# Antibody Fv variants against the YwpF-like protein

The target was the YwpF-like protein from Bacillales.

Target sequence: MKTFKLISLQVVEEDGLKEIALDDGLIINKEDEYSNWLIEAYTDKSYTRYFSDALDQQKELVVQAVITKKENDPAAFVTRVSSIKELENHISVLLEGSLKRTKSDYAELLLDSLLQSGMEGDVLLNEFKTKMKSKPGLAAVKK

Starting Fv, with each chain numbered sequentially: VH: QVQLQESGPGLVKPSETLSLTCTVSGFSVGEGYTHWVRQAPGKGLEWLGVIFLTGIPVYNTPFTSRLTISVDTSKNQFSLKLSSVTAADTAVYYCARADFDVIDHWGQGTLVTVSS VL: EIVLTQSPDFQSVTPKEKVTITCRASQSVGRQLHWYQQKPDQSPKLLIKHATELHSGIPSRFSGSGSGTDFTLTINSLEAEDAATYYCQQNRGSSDTFGQGTKLEIK

Modelled complex:
Amino acid sequence: MKTFKLISLQVVEEDGLKEIALDDGLIINKEDEYSNWLIEAYTDKSYTRYFSDALDQQKELVVQAVITKKENDPAAFVTRVSSIKELENHISVLLEGSLKRTKSDYAELLLDSLLQSGMEGDVLLNEFKTKMKSKPGLAAVKK
Amino acid sequence: QVQLQESGPGLVKPSETLSLTCTVSGFSVGEGYTHWVRQAPGKGLEWLGVIFLTGIPVYNTPFTSRLTISVDTSKNQFSLKLSSVTAADTAVYYCARADFDVIDHWGQGTLVTVSS
Amino acid sequence: EIVLTQSPDFQSVTPKEKVTITCRASQSVGRQLHWYQQKPDQSPKLLIKHATELHSGIPSRFSGSGSGTDFTLTINSLEAEDAATYYCQQNRGSSDTFGQGTKLEIK
Repeated sequence: MKTFKLISLQVVEEDGLKEIALDDGLIINKEDEYSNWLIEAYTDKSYTRYFSDALDQQKELVVQAVITKKENDPAAFVTRVSSIKELENHISVLLEGSLKRTKSDYAELLLDSLLQSGMEGDVLLNEFKTKMKSKPGLAAVKK
Repeated sequence: QVQLQESGPGLVKPSETLSLTCTVSGFSVGEGYTHWVRQAPGKGLEWLGVIFLTGIPVYNTPFTSRLTISVDTSKNQFSLKLSSVTAADTAVYYCARADFDVIDHWGQGTLVTVSS
Repeated sequence: EIVLTQSPDFQSVTPKEKVTITCRASQSVGRQLHWYQQKPDQSPKLLIKHATELHSGIPSRFSGSGSGTDFTLTINSLEAEDAATYYCQQNRGSSDTFGQGTKLEIK
């Protein structure tokens, strides 16, 4: 079992990425036979309805997380909300799920998205270089 | 095989601090959420608190000023300290583990009696 | 604090009968309602998690239903070994709480 600092968390939604403002967070690779991951997110109480609706509907949430250092590539997880604990000024949200692995690396996914948006030539190259540095989330490249 | 074992003094004097240790085997304390629950003789279950994987403790409201829950991953143990005890704190104390959010393993329980 | 009220407090039941225990929450807990069994002089044992999910190793005669504020534990064909006290528990509020318990005895 391996534990990592959760730096950022975003939920992939139909119309883009929803940033989850974290007060604290942890992500755990259980390294079990099902390759389970746990995400523990401490957030402002304003997120209560959002995560409660997801829990009550047993909704699948695809999330992107930056782990350990802010410079790391985002990793994507297919998750569900397991529980919410309502605290005085915060909530603790537990997500459980698995790593969403692809054979394609971030660069290939980004390039495909830019091509699908109709970019060509020098515009494509410049935008690709810029976004390889900023590494926007996968929802920004809508798949 | 997950096992939890409570240990500590069975008798504590009023106004003193009740101190219990839970030793876990077959599982690391860092692999789940750790809870303390108590049960007064002949009564129902009362939740005391949990410590989250982030190390953040959450205590049942009446206990927030008296209760400390802590984890020692190097010893595979977690602990409870309850200060300023009275006879109302006489109970069987259980340590418990939740793999995710739901308690799925309980210790055997240890009776702590608060008496002069 | 979210108060859980169970009904009945006590029931004497005949083997093979269907038993229904209810749990009502003072405010919505969504699906964050769990059921435990406690036999005399034993630690509690998880039966049902998240209102409806049978825990591993628990006999299929146990089932759970409900969401929000009203929940039910059902034992479809009671066996003698089911004589115990049953508790519902919620973990949605800032404090977890348990119902007061329902004691089942065999006639």

All structures were model-generated, and the effects on binding were predicted from them rather than measured.

## Variant 1: light R31L

Where light R31L was made, predicted affinity was preserved. In CDR-L1, Arg31 had rested against target Gln58, and leucine kept that contact while also reaching target Asp56. The positive charge seemed dispensable, but removing it brought no advantage, so the starting design remained the reference.

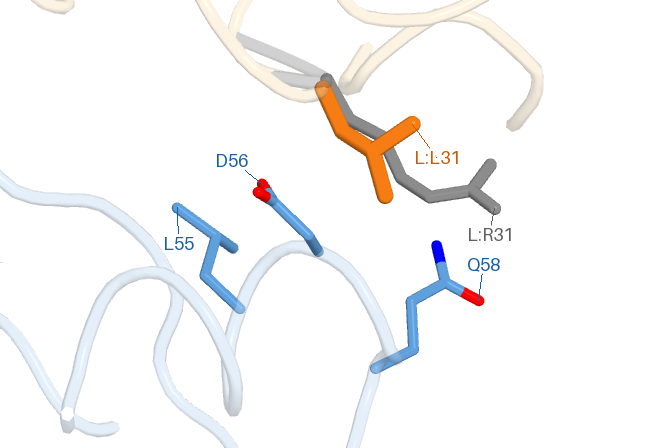
Light R31L, with the old side chain in gray, the new one in orange, and target Leu55, Asp56 and Gln58 in blue. Only one of the repeated predictions is pictured each time, with dashes for its possible hydrogen bonds; the text goes by what most predictions agree on, which may be fewer bonds.

## Variant 2: heavy F52L

My guess from the prediction was that heavy F52L strengthened binding greatly. In CDR-H2, Phe52 had pressed against target Glu40, Lys85 and Ser92, whereas leucine only grazed Glu40 and Ser92. Nearby, heavy Thr54 gained a contact with target Asp24.

The aromatic ring may have crowded this polar patch, burying charged groups without offering them hydrogen bonds, and a smaller side chain would ease that cost. This variant became the reference.

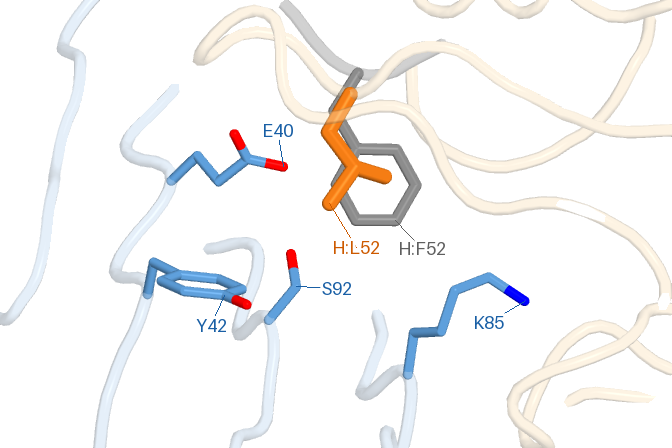
Heavy F52L beside target Glu40, Tyr42, Lys85 and Ser92.

## Variant 3: heavy E31S

In the heavy E31S variant, the modelled bond with the target was stronger than in the reference. Both side chains at this CDR-H1 position lay against target Met1, and heavy Leu53 gained a contact with target Leu38. A small, neutral serine plausibly suited the methionine better than a carboxylate that favors water, although the added packing could also have helped. The mutation was carried forward with heavy F52L.

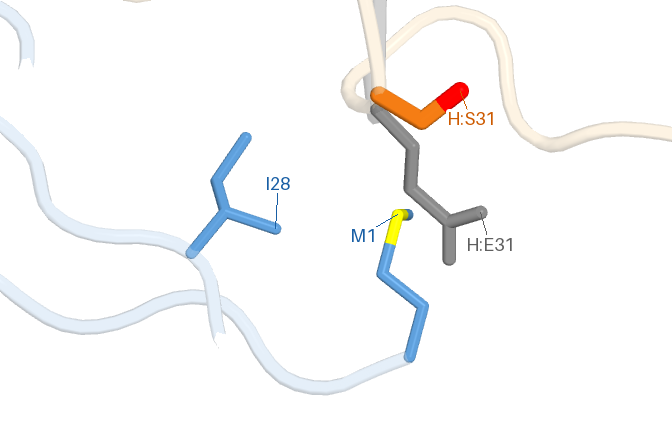
Heavy E31S with target Met1 and Ile28.

## Variant 4: light R31Y

The light R31Y variant was predicted to bind about as well as the reference. In that design, light Arg31 both touched and hydrogen-bonded to target Gln58, while tyrosine found no lasting partner.

Elsewhere, heavy Ser31 gained a backbone hydrogen bond to target Lys30, and heavy Leu52 met target Tyr42. Against this, heavy Arg97 approached the like-charged target Lys30, and heavy Tyr33 lost its hydrogen bond to target Ser92. These shifts may have offset one another, and the mutation was not kept.

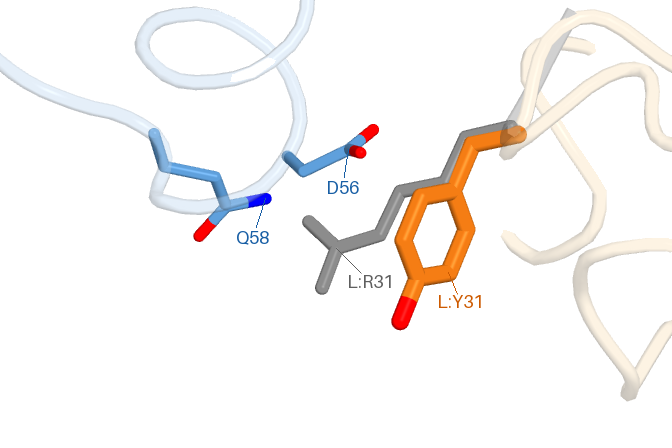
Light R31Y near target Asp56 and Gln58.

## Variant 5: heavy P57T

As for heavy P57T, the Fv was expected to bind much like the reference. Neither proline nor threonine at this CDR-H2 position held a steady contact with the target, which probably explained the tolerance. Light Gln32 picked up target Leu55, and the hydrogen bond from heavy Tyr33 to target Ser92 dropped out. The reference stood.

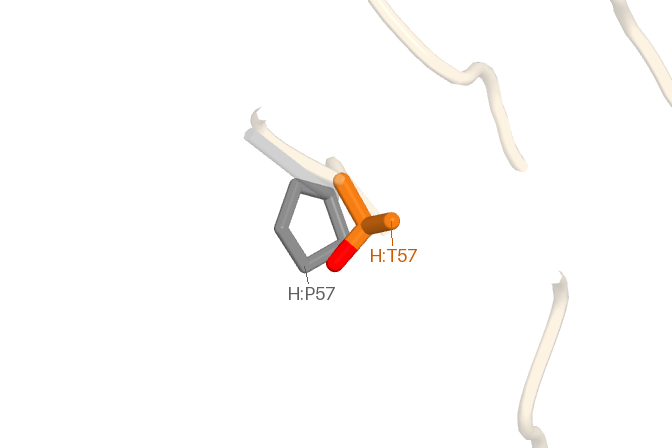
Heavy P57T, with no target residue close enough to be drawn.

## Variant 6: light R31N

Where light R31N was introduced, computed affinity held about level. The shorter asparagine gave up arginine's hydrogen bond to target Gln58 and only brushed that residue and target Leu55. Heavy Tyr33 again lost its bond to target Ser92. Neither hydrogen bond appeared essential, and the reference kept arginine.

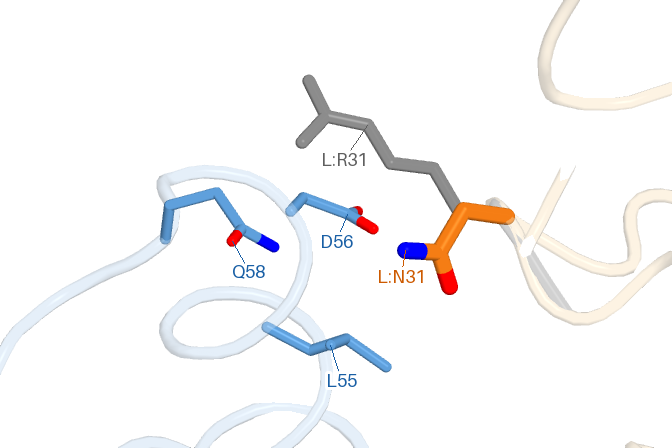
Light R31N with target Leu55, Asp56 and Gln58.

## Variant 7: light R31H

My reading of the prediction was that light R31H left binding essentially unchanged. Histidine lost arginine's hold on target Gln58 and settled on nothing else. Heavy Leu52 gained target Tyr42, while heavy Leu53 lost target Leu38 and heavy Tyr33 its bond to target Ser92. Light position 31 seemed indifferent to quite different chemistries, and the mutation was set aside.

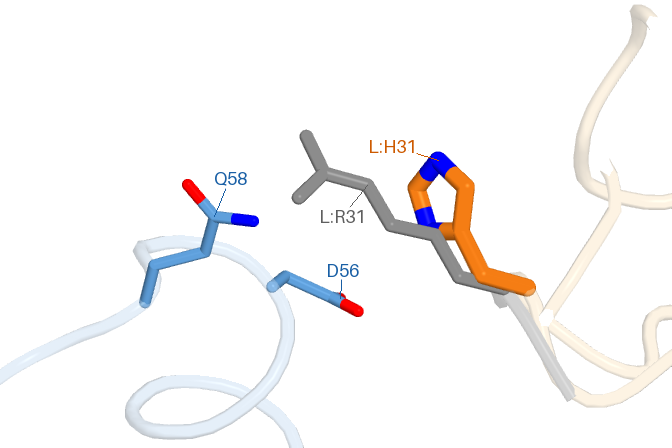
Light R31H near target Asp56 and Gln58.

## Variant 8: heavy Y33R

In the heavy Y33R variant, predicted binding was far weaker than in the reference. Tyr33 in CDR-H1 had hydrogen-bonded to target Glu40 and Ser92 while lying against Glu40 and Leu94. With arginine, no reliable binding arrangement emerged, so new contacts could not be assigned. A flexible, charged side chain probably could not replace a ring that covered a leucine and positioned a hydroxyl. Tyrosine was retained.

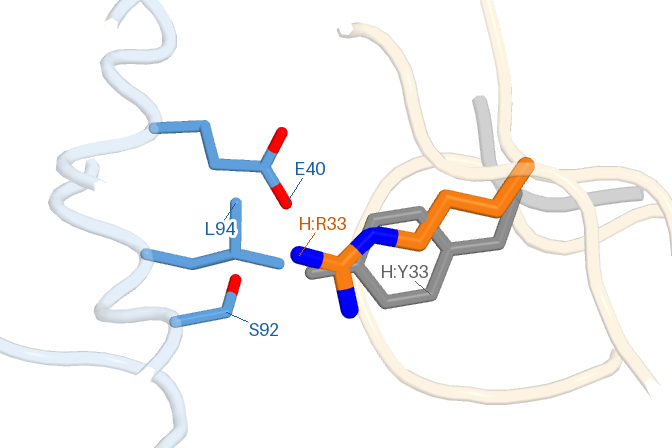
Heavy Y33R laid onto the reference pose, with target Glu40, Ser92 and Leu94.

## Variant 9: light R92I

The light R92I variant was predicted to bind far worse. In CDR-L3, Arg92 had formed a salt bridge and a backbone-to-backbone hydrogen bond with target Glu86, hydrogen-bonded to target Ser52, and leaned on target Ile84 and Glu86. The isoleucine variant could not be placed with confidence. Its short, branched side chain lacked both charge and hydrogen-bond donors, a likely reason for the loss. It was not carried forward.

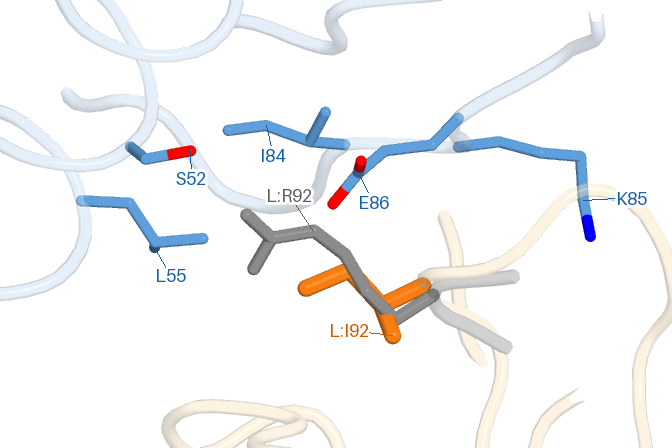
Light R92I laid onto the reference pose, with target Ser52, Leu55, Ile84, Lys85 and Glu86.

## Variant 10: heavy S28I

Regarding heavy S28I, modelled binding was about that of the reference. Serine in CDR-H1 had only skimmed target Met1, and isoleucine made fuller contact, while light Gln32 gained target Leu55. Extra hydrophobic contact with the target's possibly mobile first residue seemed worth little. Serine stayed.

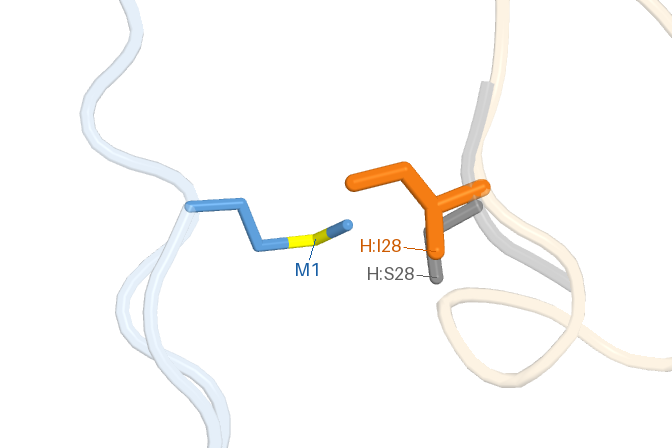
Heavy S28I beside target Met1.

## Variant 11: heavy L53N

Where heavy L53N was made, predicted affinity fell sharply. Leu53 in CDR-H2 had nestled against the target's strand residues Ile28, Leu38 and Glu40, with its backbone hydrogen-bonded to Glu40. The asparagine variant gave no trustworthy model of the complex. Although similar in size, a polar amide would presumably shed water at a cost that the two aliphatic side chains could not repay. The reference kept leucine.

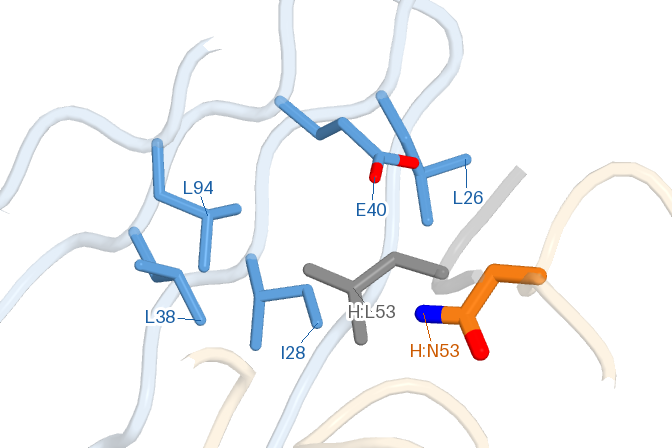
Heavy L53N laid onto the reference pose, with target Leu26, Ile28, Leu38, Glu40 and Leu94.

## Variant 12: heavy Y33K

My guess from the modelling was that heavy Y33K weakened binding severely. Tyrosine had engaged target Glu40, Ser92 and Leu94, but with lysine the Fv's placement was uncertain. As with arginine, a positive charge near target Glu40 apparently did not make up for the missing ring and hydroxyl. The mutation was dropped.

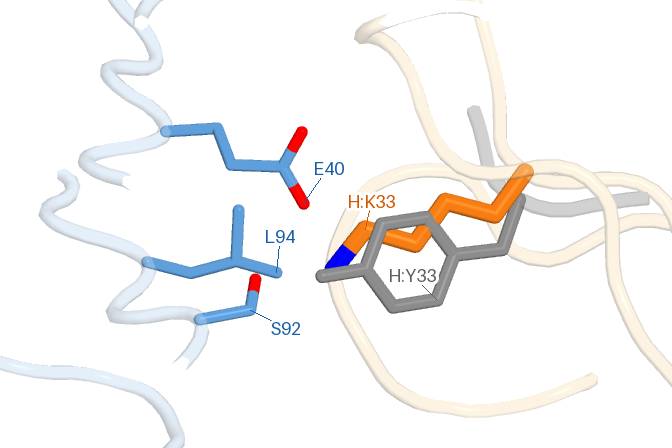
Heavy Y33K laid onto the reference pose, with target Glu40, Ser92 and Leu94.

## Variant 13: heavy L52F

In the heavy L52F variant, the computed bond with the target was weaker than in the reference. Restoring phenylalanine turned glancing contacts with target Glu40, Lys85 and Ser92 into close packing. Heavy Phe100 gained target Asn36, and light Gln32 gained target Leu55.

Heavy Arg97 also neared target Lys30, and heavy Tyr33 lost its bond to target Ser92. Both shifts had been tolerated with light R31Y, so crowding by the ring seemed the likelier cause. Leucine stayed.

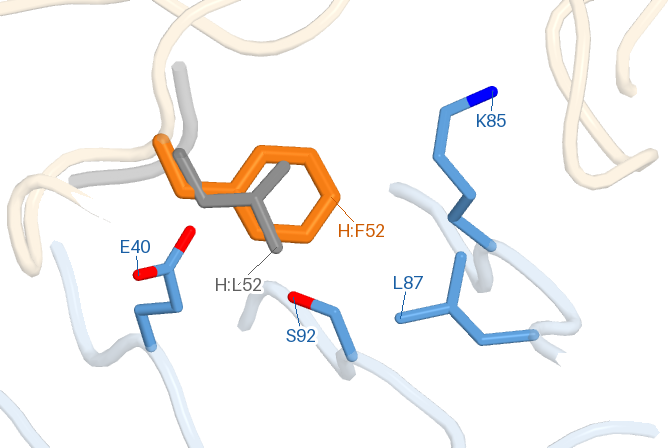
Heavy L52F with target Glu40, Lys85, Leu87 and Ser92.

## Variant 14: light R92K

The light R92K variant was expected to bind worse. Lysine preserved the backbone hydrogen bond with target Glu86 but lost the salt bridge, the bond to target Ser52 and the packing against target Ile84 and Glu86. Charge alone seemed insufficient, suggesting that arginine's reach and broad guanidinium group mattered. The reference was unchanged.

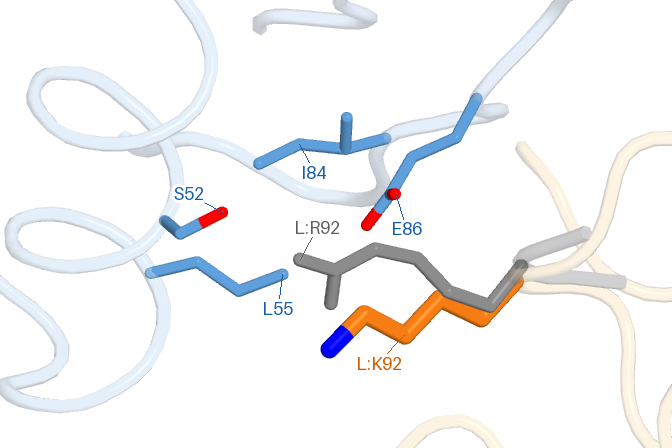
Light R92K with target Ser52, Leu55, Ile84 and Glu86.

## Variant 15: heavy T54I

As for heavy T54I, the Fv was predicted to bind more tightly. Isoleucine kept this CDR-H2 position's contacts with target Asp24, Gly25 and Glu40, including the backbone hydrogen bond to Glu40. It traded threonine's side-chain bond to Glu40 for contact with target Tyr42.

Heavy Ser31 also gained a backbone bond to target Lys30, heavy Phe100 met target Asn36, and light Gln32 met target Leu55. The added nonpolar packing plausibly outweighed the lost hydroxyl. This variant became the reference.

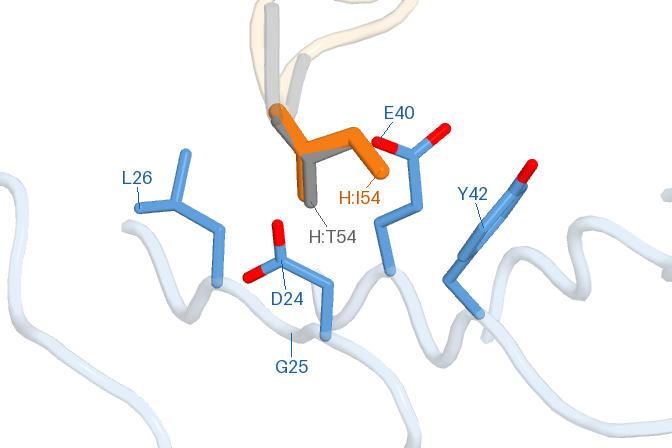
Heavy T54I with target Asp24, Gly25, Leu26, Glu40 and Tyr42.

## Variant 16: heavy L52F in the presence of heavy Ile54

Where heavy L52F was made on the updated reference, predicted affinity dropped steeply. Phenylalanine pressed on target Glu40, Lys85, Leu87 and Ser92, all of which leucine had only skimmed. Once more, heavy Arg97 approached target Lys30 and heavy Tyr33 lost its bond to target Ser92. The result again fitted crowding, although the contacts did not explain the larger penalty. Leucine was retained.

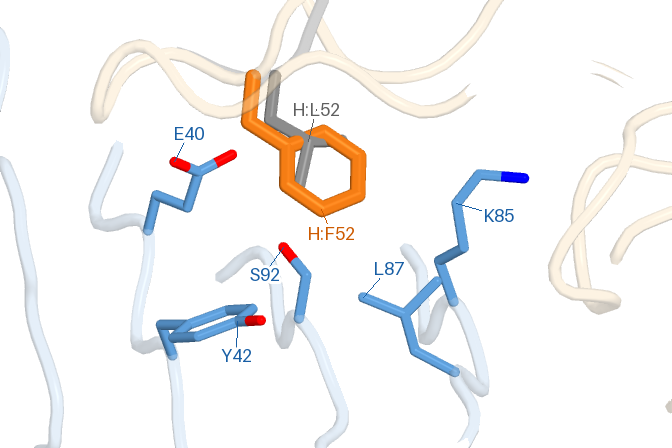
Heavy L52F with target Glu40, Tyr42, Lys85, Leu87 and Ser92.

## Variant 17: heavy G30A

My reading of the model was that heavy G30A left predicted binding about the same. Glycine in CDR-H1 had grazed target Met1 and Ile28, and alanine grazed only Ile28. Heavy Ser31 lost its backbone bond to target Lys30 and heavy Phe100 its contact with target Asn36, at little apparent cost. The mutation was not kept.

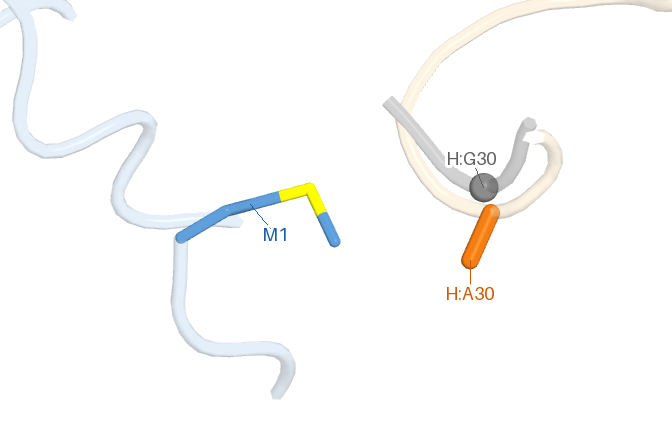
Heavy G30A near target Met1.

## The final design

The best design carried heavy E31S+F52L+T54I with an unchanged light chain. It was predicted to bind far better than the start, and its interface was modelled with confidence.

Final Fv: VH: QVQLQESGPGLVKPSETLSLTCTVSGFSVGSGYTHWVRQAPGKGLEWLGVILLIGIPVYNTPFTSRLTISVDTSKNQFSLKLSSVTAADTAVYYCARADFDVIDHWGQGTLVTVSS VL: EIVLTQSPDFQSVTPKEKVTITCRASQSVGRQLHWYQQKPDQSPKLLIKHATELHSGIPSRFSGSGSGTDFTLTINSLEAEDAATYYCQQNRGSSDTFGQGTKLEIK

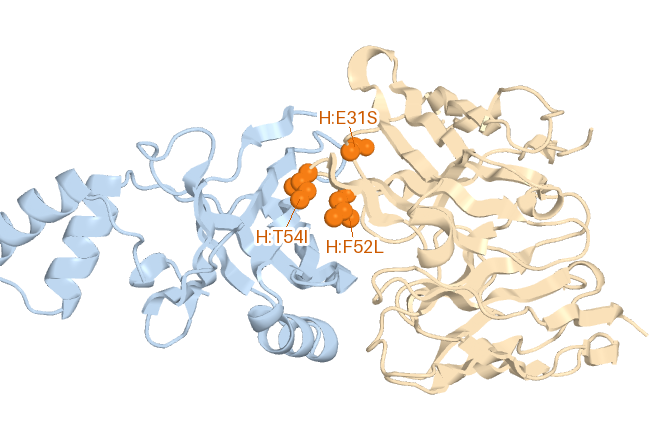
The whole final complex, with the target in pale blue, the binder in pale orange and the side chains that differ from the start as orange spheres.

## What this target wants from a binder

The predictions favored a close fit to the target's strands around Glu40. The preferred side chains were tyrosine at heavy 33, offering both a ring and a hydroxyl, leucine at heavy 53 against target Ile28 and Leu38, and isoleucine at heavy 54 reaching target Tyr42. Heavy 52 fared better with leucine and less contact, and heavy 31 with a small, neutral serine.

They also favored arginine at light 92, linking target Ser52 and Glu86. Salt bridges from heavy Asp99 to target Lys30 and from light Asp96 to target Lys85 appeared in the final model, but no variant tested them. Light 31 and heavy 28, 30 and 57 tolerated the substitutions tried, without clear gain.

The predictions argued against phenylalanine at heavy 52, glutamate at heavy 31, a basic residue at heavy 33, a polar amide at heavy 53, and replacing light Arg92, even with lysine.